# Substitutions in an antibody Fv against Bacillus subtilis frataxin

The target was the intracellular iron chaperone frataxin from Bacillus subtilis.

Target sequence: MDVFSEYLAGIADPFHRERTEEVLTWIKNKYPNLHTEIKWNQPMFTDHGTFIIGFSVSKKHLAVAPEKVTIAHVEDDIVKAGYDYTEQLIRIPWNGPVDYTLLEKMIEFNILDKADCSTFWRK

Starting Fv, with heavy (HC) and light (LC) chains each numbered sequentially: VH: EVQLVQSGAEVKKPGESLKISCKGSGYSFTDSGIGWVRQMPGKGLEWMGLIDTDNSYTEYSPSFQGQVTISADKSITTAYLQWSSLKASDTAMYYCARITDPFIGRYDSWGQGTLVTVSS VL: DIVMTQTPLSSPVTLGQPASISCRSSQSFGHKDSDALVSWLQQRPGQPPRLLIYEASDRFSGVPDRFSGSGAGTDFTLKISRVEAEDVGVYYCMQTTKYPFTFGGGTKVEIK

Structure prediction before any mutation:
């Protein structure tokens, strides 16, 4: 837990902290083969040295970073979830539900699509 | 206290090579990125690129791609900006900055700058 | 590239009075009208830039509360509620949504 503990302690709003912990713990439990780490002061999950998914805490939302290719792949699911998004980020409002089916799709897509990826980031 | 200390001012001629440095201290160097920003005399700020200091992944502005090399040596907590052949138009102040969030781009600590003067 | 257009270019202000600086992006940063990845930097004379605001409205640690940021879509504003002598300098907006990251042209705040 442990790699994320200091990061979580630094989240001032206790509701944002609890929600973030729930999401990170859910991913860790569902995908135990993913490596957990802090990079650029943000929590990330990696697989064989390549980035799978990462997170940022903001005032209005939990930002989810799955890389540009993955956002394009799941764009219809993002719209169905009602989330705002950019080419690189999905914004999950703190006062709305987390769409775990969307998270599963993104994580599983990246695990498969990046199976042969030898760099940390996609190009 | 987070500090980014840059190498001293440089006076160079066109065609010479140059490597300037940015040494980070007061934080875990490999847990943050380093960005480079140019400020031409009397002008605004221009983003040059960034480096992930743990794995040396770089991203360049198209304006600077192929013109400079961004690198880092994590064993001495130092990032570098390098030219193989300087031009007079490279005369500028160059800043490094620490990036604590690659997803939102929080440039939270800045070096003091390195003035590079390139003239015949 | 996303162009960030700042106005005004120069903002002479009486000490103790408010200042307002605008930044407009050439395109929206999201598919809904939500917060953008726009930062505000202060550069005092002869000094490096300093982060004031990130994510349009979040004040960085140690920044006085007289600085506030707002905006959505393509229009962003930095306000200084009561300008002090130490606030003299050039202010830049910066977007970090899409590579290459880009800055506004700068707004000079000065005491008149």
């Amino acid at each position: 837990m442990d790699v994320f503990s200091e990061y979580l302690a630094g989240i001032a709003d206790p509701f944002h902290r609890e929600r973030t912990e729930e999401v990170l713990t859910w991913i860790k439990n569902k995908y135990p083969n993913l490596h957990t780490e802090i990079k650029w002061n943000q929590p990330m999950f990696t697989d064989h040295g390549t980035f799978i998914i990462g997170f940022s805490v903001s005032k209005k939302h939990l930002a989810v970073a799955p890389e540009k290719v993955t956002i394009a792949h799941v764009e219809d699911d993002i719209v169905k979830a009602g989330y705002d998004y950019t080419e690189q980020l999905i914004r999950i409002p703190w006062n709305g539900p987390v769409d775990y089916t969307l998270l599963e799709k993104m994580i599983e897509f990246n695990i498969l699509d990046k199976a042969d990826c030898s760099t940390f980031w996609r190009k | 206290e987070v500090q980014l200390v840059q190498s001293g001012a440089e006076v160079k001629k066109p065609g010479e090579s140059l490597k300037i440095s940015c040494k980070g201290s007061g934080y875990s160097f490999t847990d943050s990125g380093i960005g480079w920003v140019r400020q031409m005399p009397g002008k605004g700020l221009e983003w040059m690129g960034l480096i992930d200091t743990d794995n040396s992944y770089t991203e360049y502005s198209p304006s600077f791609q192929g013109q400079v090399t961004i690198s880092a040596d994590k064993s001495i907590t130092t990032a570098y900006l390098q030219w193989s052949s300087l031009k007079a138009s490279d005369t500028a102040m160059y800043y490094c900055a620490r990036i604590t969030d690659p997803f939102i781009g929080r440039y939270d600590s800045w070096g003091q700058g390195t003035l590079v003067t390139v003239s015949s | 590239d996303i162009v960030m257009t700042q106005t005004p270019l120069s903002s002479p202000v009486t000490l103790g009075q408010p200042a307002s600086i605008s930044c407009r992006s050439s395109q929206s940063f999201g598919h809904k009208d939500s917060d953008a990845l726009v930062s505000w930097l202060q550069q005092r004379p002869g000094q490096p830039p300093r982060l004031l605001i990130y994510e349009a409205s979040d004040r960085f640690s140690g920044v006085p509360d007289r600085f506030s940021g707002s905006g959505a879509g393509t229009d962003f504003t930095l306000k200084i509620s009561r300008v002090e002598a130490e606030d003299v300098g050039v202010y830049y907006c910066m977007q970090t949504t899409k590579y290459p990251f880009t800055f506004g042209g700068g707004t000079k705040v000065e005491i008149k």

All structures and binding changes here were predicted by computation rather than measured.

## 1. HC D31G + HC N55Q

In the starting design, the first reference, HC D31 formed backbone hydrogen bonds with target W40 and N41, while HC N55 grazed target K39 and F120. Substituting both left predicted affinity about the same. Glycine kept those bonds, suggesting that the aspartate side chain had added little. Glutamine leaned against target K39 and F120 without evident benefit.

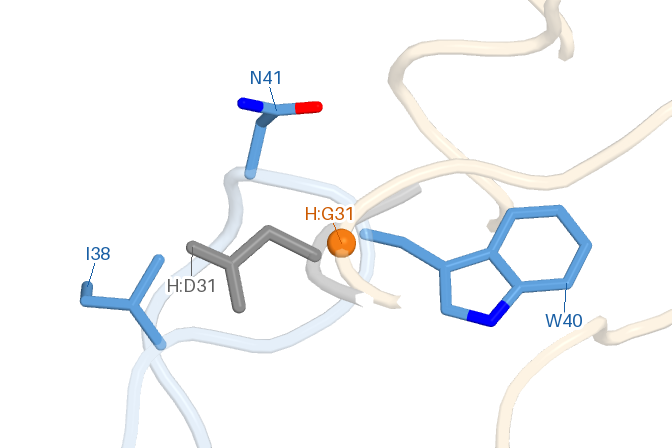
HC D31G near target W40 and N41, with the old side chain in gray, the new residue in orange and target residues in blue. Here and below, any dashes link polar atoms that lie close in one sampled model; the discussion ignores those that don't recur across predictions.

## 2. LC K32G

LC K32, in CDR-L1, lay against target D84 and hydrogen-bonded to it and to the target G82 backbone. The predicted effect of glycine was neutral. Only a faint D84 contact remained, but the backbones of LC D33 and S34 gained bonds to that aspartate, perhaps compensating.

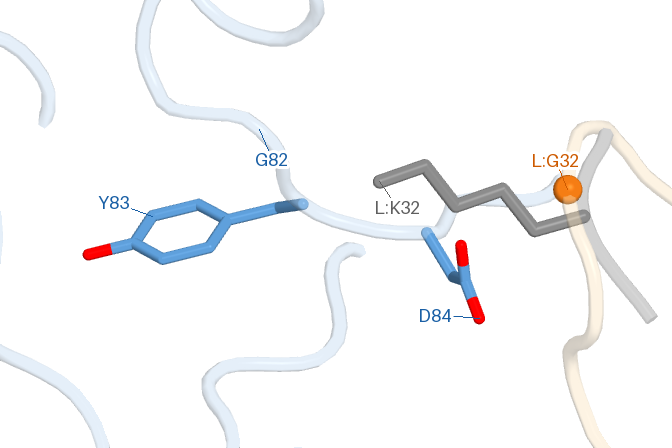
LC K32G beside target G82, Y83 and D84.

## 3. HC D101N + LC H31N

HC D101, in CDR-H3, hydrogen-bonded to target Q42 and S56. LC H31 rested against target Y85, with backbone bonds to D84 and Y85. The pair of substitutions was expected to hurt. HC N101 kept its partners, whereas LC N31 lost the Y85 bond and HC D52 lost its salt bridge to target K39. Neither substitution could be blamed alone.

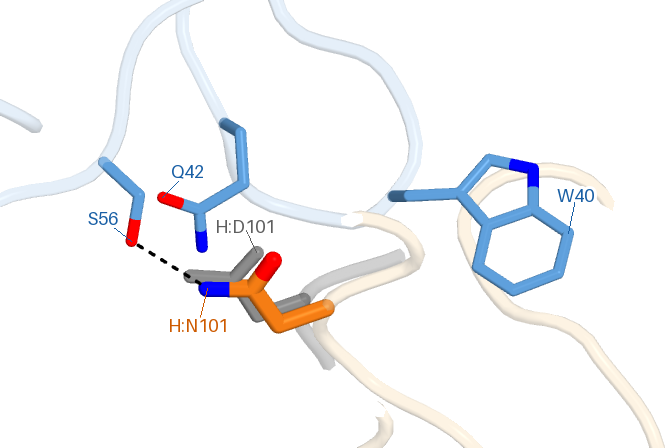
HC D101N with target W40, Q42 and S56.

## 4. HC D31N + HC D101N

Two aspartates became amides: HC D31, which held target W40 and N41 through backbone alone, and HC D101, bonded to target Q42 and S56. Predicted affinity increased, and this variant became the reference.

HC N31 now used its side chain, bonding to the target W40 backbone and to N41 while lying against K39. HC N101 kept the old contacts. An amide can donate hydrogen bonds where a carboxylate cannot, which plausibly suited the loop facing HC 31.

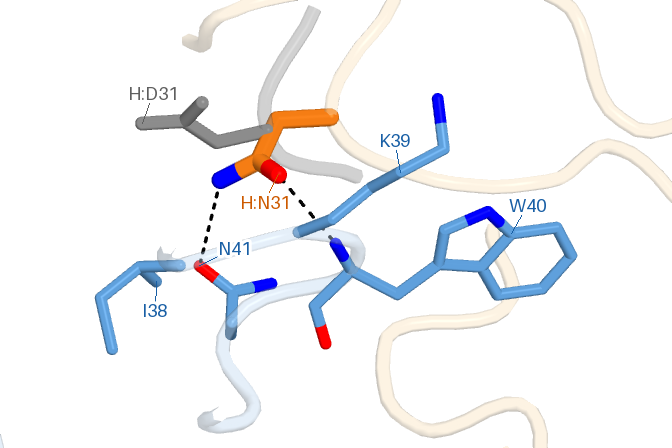
HC D31N alongside target K39, W40 and N41.

## 5. HC I104T + LC Y99R

HC I104 only brushed target S56, as LC Y99 did target Q88. These substitutions were expected neither to help nor to hurt. Threonine stayed peripheral and arginine bonded to Q88, a gain possibly offset by HC N101 losing its bond to target Q42.

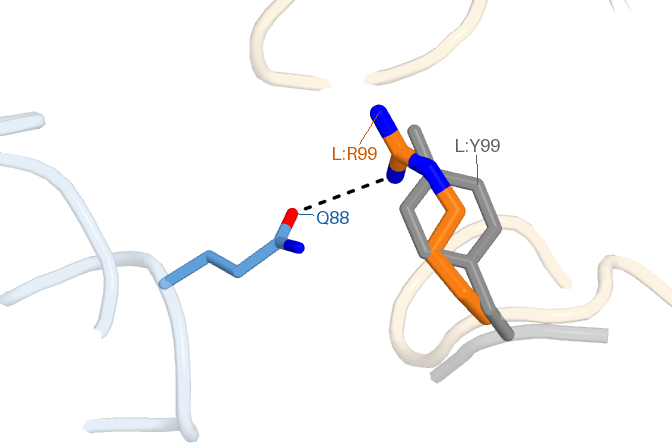
LC Y99R next to target Q88.

## 6. HC P102V

HC P102, in CDR-H3, sat against target W40. Valine was expected to enhance affinity and was carried forward. It touched both target W40 and W121, while HC F103 lost W121 and HC N31 engaged target N41 more closely. A nonpolar side chain suits these tryptophans, but proline is nonpolar too, so the cause of the gain was uncertain.

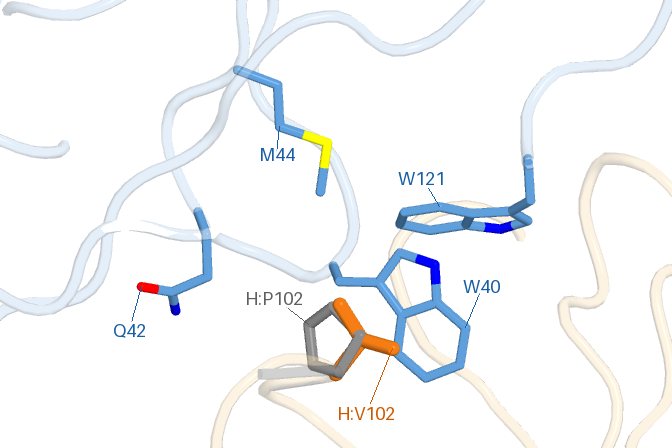
HC P102V among target W40, Q42, M44 and W121.

## 7. HC T100H + LC D35Q + LC Y99M

HC T100 made a backbone bond to target N41, LC D35 had a salt bridge to target K60 and a backbone bond to R91, and LC Y99 skimmed target Q88. The predicted effect was slightly positive, and all three substitutions entered the reference.

Histidine added packing and a side-chain bond to target N41. Glutamine traded the salt bridge for a bond to the target K60 backbone and contact with H61, while methionine found no steady partner. Either new hydrogen bond may have contributed.

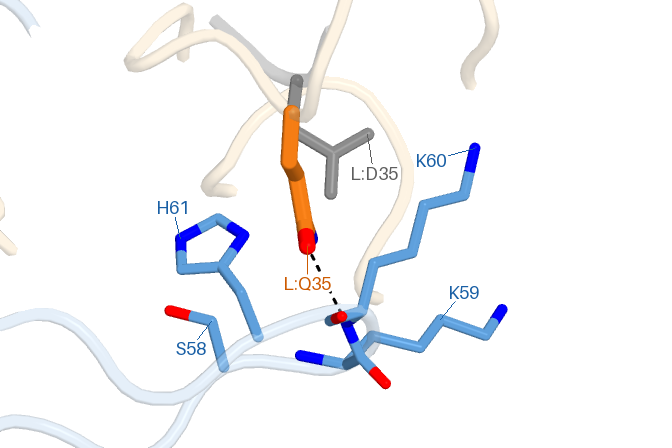
LC D35Q facing target K59, K60 and H61.

## 8. HC H100T + LC Q35D

This variant reverted HC H100, which held target N41, and LC Q35, which touched target K60, H61 and R91. Predicted affinity decreased. The K60 salt bridge returned, but threonine kept only its backbone bond, and HC N31 also loosened from target N41. LC M99 was still present, so the previous gain probably came from one or both reverted positions.

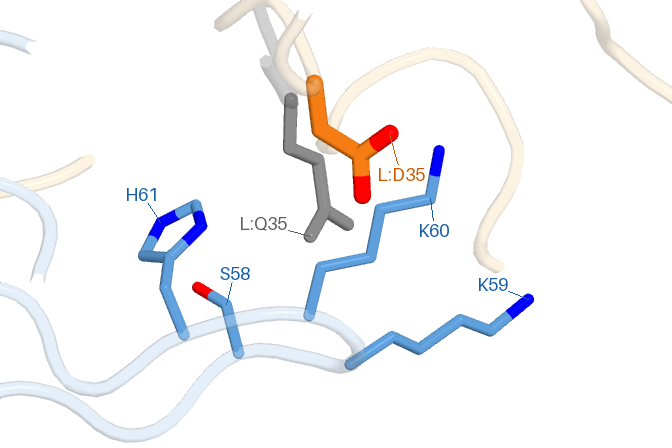
LC Q35D near target K59, K60 and H61.

## 9. HC I51W + HC V102F

HC I51 hardly reached target W40, while HC V102 contacted both W40 and W121. Two larger aromatics made no appreciable difference to predicted affinity. The new tryptophan stayed marginal, and phenylalanine kept valine's partners while adding a backbone bond to target Q42. The extra bulk apparently found little more to grip.

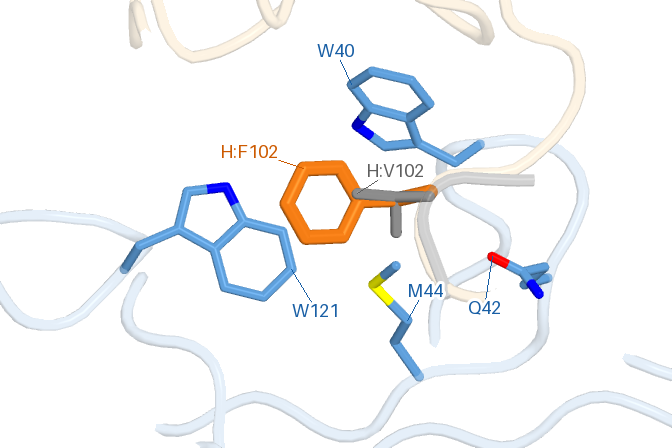
HC V102F with target W40, Q42, M44 and W121.

## 10. HC V102P

HC V102, lying against target W40 and W121, went back to proline. Predicted affinity held roughly steady. Proline now reached both tryptophans, so valine's earlier advantage seemed to depend on the surrounding sequence or pose. The reference kept valine.

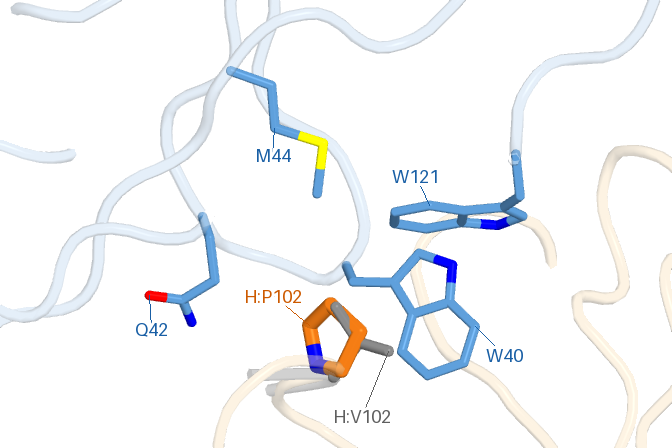
HC V102P beside target W40 and W121.

## 11. HC S32F + LC G30S + LC K32N

HC S32 hydrogen-bonded to target N41, LC G30 lay loosely near target D84, and LC K32 contacted target G82 and D84. The combination was expected to reduce affinity.

Phenylalanine touched N41 without bonding, and its neighbor HC N31 lost side-chain bonds to the target W40 and N41 backbones. LC S30 gained a bond to D84, while LC N32 lost the one to G82. The bulky ring may have disturbed the CDR-H1 network, though it was not tested alone.

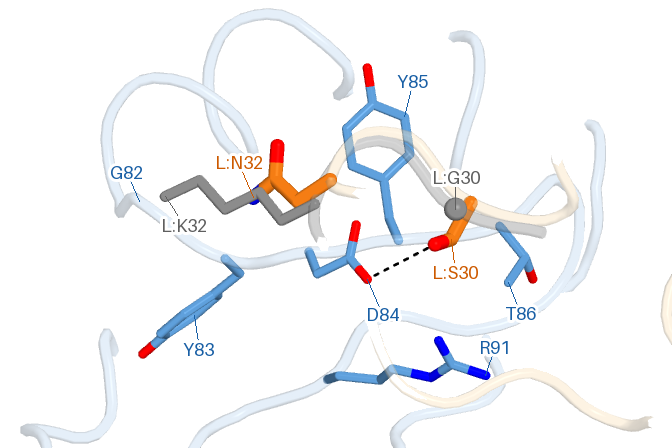
LC K32N + LC G30S around target G82, D84, Y85 and R91.

## 12. HC Y57E

HC Y57, in CDR-H2, rested on target W121. Glutamate had essentially no predicted effect. It bonded to the target F120 and W121 backbones and lay against F120, so polar contacts apparently replaced aromatic packing at about equal value.

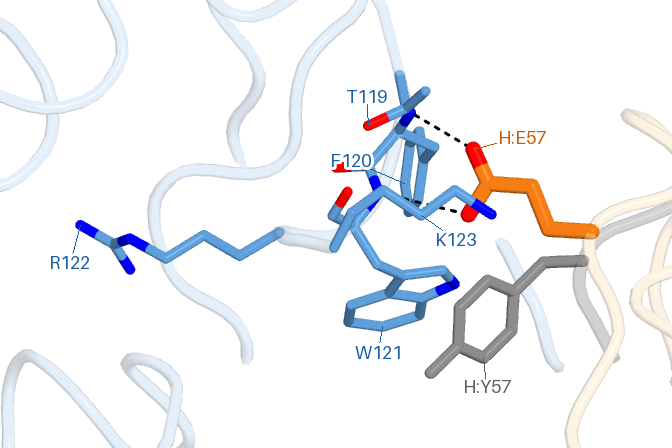
HC Y57E along target F120, W121 and R122.

## 13. HC N31D + HC V102P

HC N31 made a web of bonds with target W40 and N41, and HC V102 touched target W40 and W121. Reverting both had a negative predicted effect. Proline retained both tryptophans, but aspartate kept only a backbone bond to W40. Since HC V102P alone was neutral against the same reference, losing the amide was the likely cause.

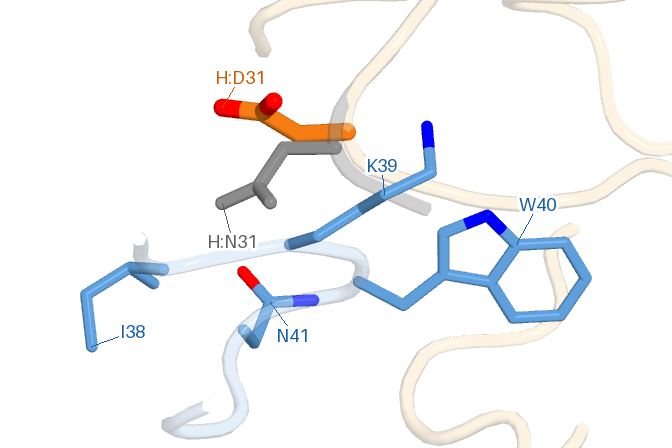
HC N31D opposite target K39, W40 and N41.

## 14. LC H31S

LC H31 lay against target Y85 and made backbone bonds to D84 and Y85. Serine was expected to help, and it joined the reference.

It kept only the D84 bond, but CDR-L1 rearranged: LC K32 left target G82 and D84 for K60, LC F29 bonded to target R91, and LC S34 settled against R91. The small side chain may have let the loop seat better, a shift not seen with asparagine in variant 3.

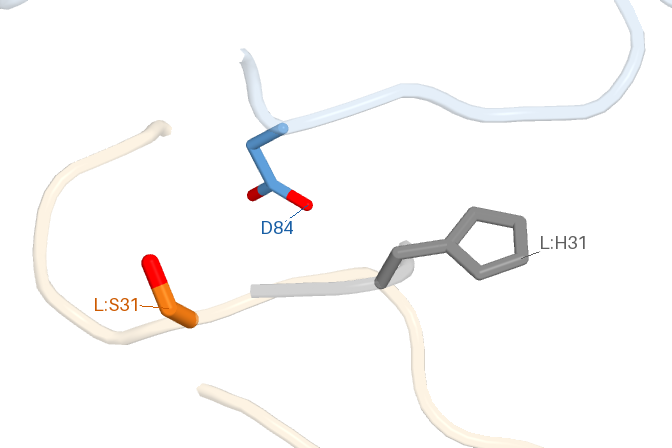
LC H31S near target D84, with the old binder superimposed on the new pose.

## 15. LC S34T + LC Q35D

LC S34 hydrogen-bonded to target D84 and R91, while LC Q35 held R91 and the target K59 and K60 backbones. Predicted affinity barely moved. Both new residues preserved those bonds and reached target H61. In this loop arrangement, similar polar side chains seemed interchangeable.

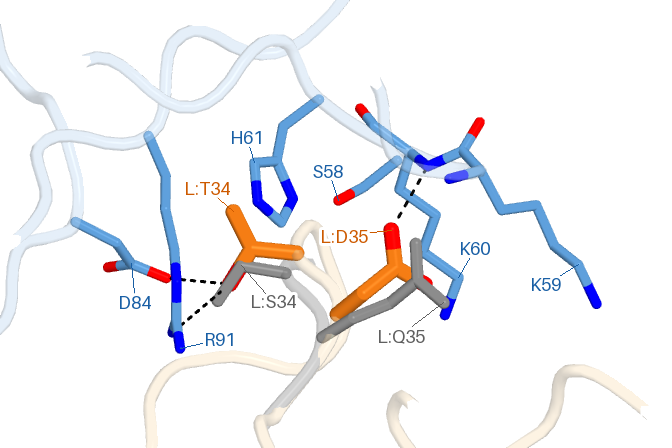
LC Q35D + LC S34T among target K59, K60, H61, D84 and R91.

## 16. HC H100I + LC S34W + LC A36E

HC H100 bonded to target N41, LC S34 bridged target D84 and R91, and LC A36 just reached R91. Together, the substitutions were expected to hurt.

Glutamate gained a salt bridge to R91, but isoleucine kept only the backbone bond to N41, and tryptophan moved to target K59 and K60. LC D33 also came close to the like-charged target D84. Lost hydrogen bonds and repulsion probably outweighed the new ion pair.

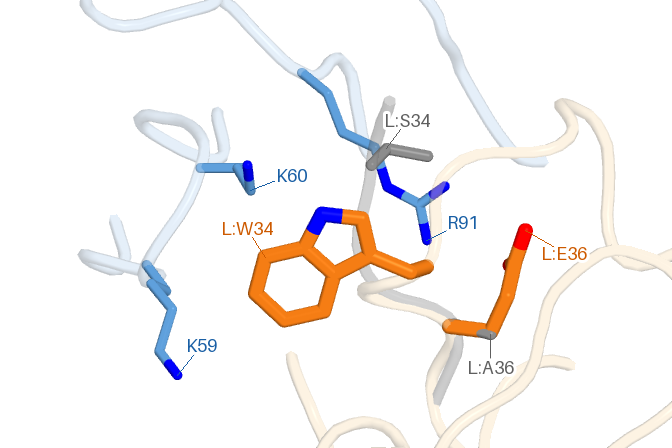
LC S34W + LC A36E with target K59, K60 and R91, the old binder overlaid on the new pose.

## 17. LC S34T

LC S34, bonded to target D84 and R91, was now substituted alone. The predicted effect was negligible. Threonine kept the D84 bond and touched target H61 and R91 but no longer bonded to R91, suggesting that an extra methyl group fitted without net benefit.

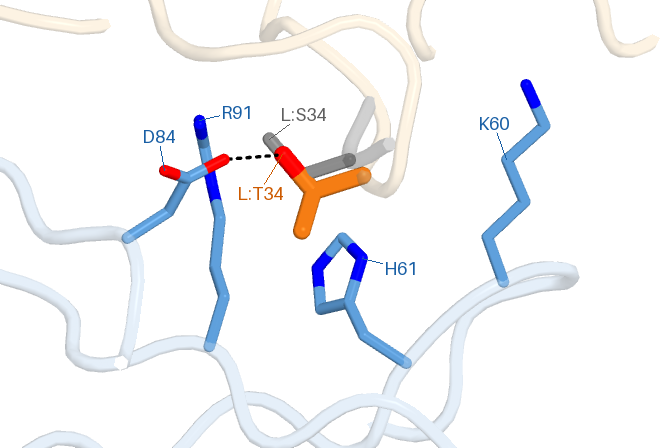
LC S34T beside target H61, D84 and R91.

## 18. HC N101D

HC N101 hydrogen-bonded to target Q42 and S56. Restoring aspartate left predicted affinity largely unchanged. Both bonds disappeared and only contact with Q42 remained, so they seemed dispensable. This also pointed to HC D31N as the main contributor in variant 4.

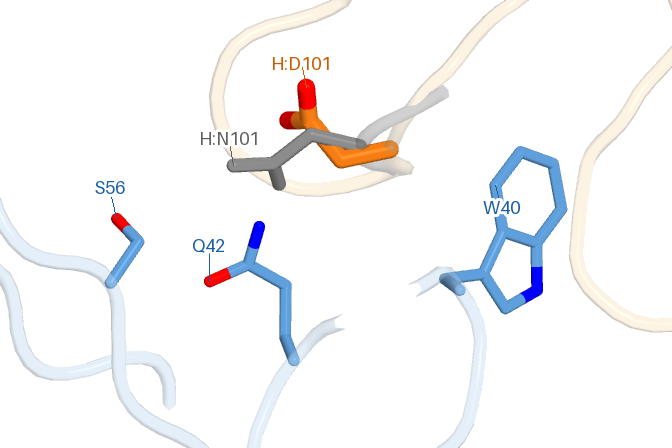
HC N101D near target W40, Q42 and S56.

## 19. LC Q35G

LC Q35 lay along target K59 and K60, bonding to their backbones and to R91. With glycine, predicted affinity decreased. Only faint contacts with target H61 and R91 remained, while LC K32 lost its bond to target K60 and LC S34 lost target D84. The side chain had probably braced the surrounding loop.

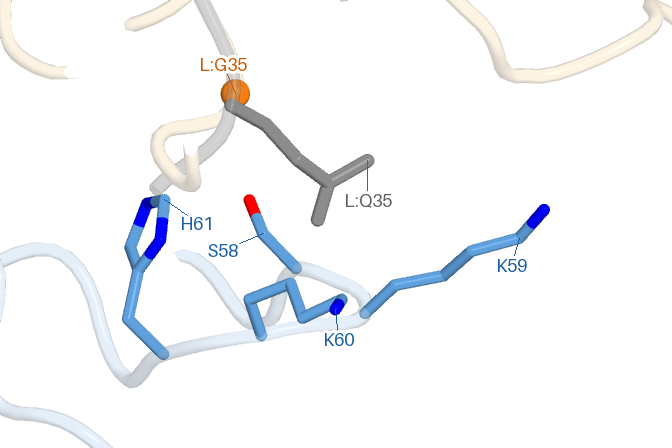
LC Q35G facing target K59, K60 and H61.

## The resulting design

Variant 14 was the best overall, with predicted affinity far above that of the start. It carried HC D31N + T100H + D101N + P102V and LC H31S + D35Q + Y99M.

Final sequence: VH: EVQLVQSGAEVKKPGESLKISCKGSGYSFTNSGIGWVRQMPGKGLEWMGLIDTDNSYTEYSPSFQGQVTISADKSITTAYLQWSSLKASDTAMYYCARIHNVFIGRYDSWGQGTLVTVSS VL: DIVMTQTPLSSPVTLGQPASISCRSSQSFGSKDSQALVSWLQQRPGQPPRLLIYEASDRFSGVPDRFSGSGAGTDFTLKISRVEAEDVGVYYCMQTTKMPFTFGGGTKVEIK

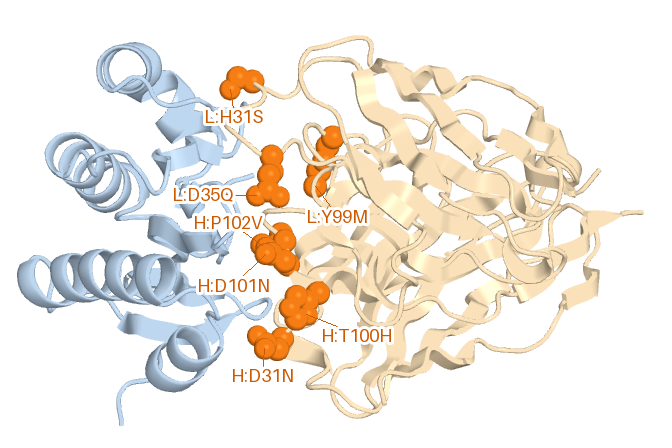
The final complex, with the target in pale blue, the binder in pale orange and side chains that differ from the start as orange spheres.

## What the target wants from a binder

The confidently modelled interface had a nonpolar center. HC F103 lay against target M44, F51, F55 and A65, and HC I99 and V102 covered target W40. Salt bridges joined HC D52 and D54 to target K39, LC D58 to target K59, and LC K98 to target E87. Of these positions only HC 102 was varied, with valine, proline and phenylalanine comparable in the later background.

Around that center, the predictions favored polar side chains able to reach the target's loops, most clearly asparagine at HC 31 for target W40 and N41. They also favored serine at LC 31, serine or threonine at LC 34 near target D84 and R91, and glutamine at LC 35 along target K59 and K60, where aspartate also served after the loop rearranged. Histidine at HC 100 was supported only by combined substitutions, and HC 101 accepted an amide or an acid.

The predictions argued against aspartate at HC 31 and glycine at LC 35. Large aromatics at HC 32 or LC 34, where serines made hydrogen bonds, also looked best avoided, although each was tried only alongside other substitutions.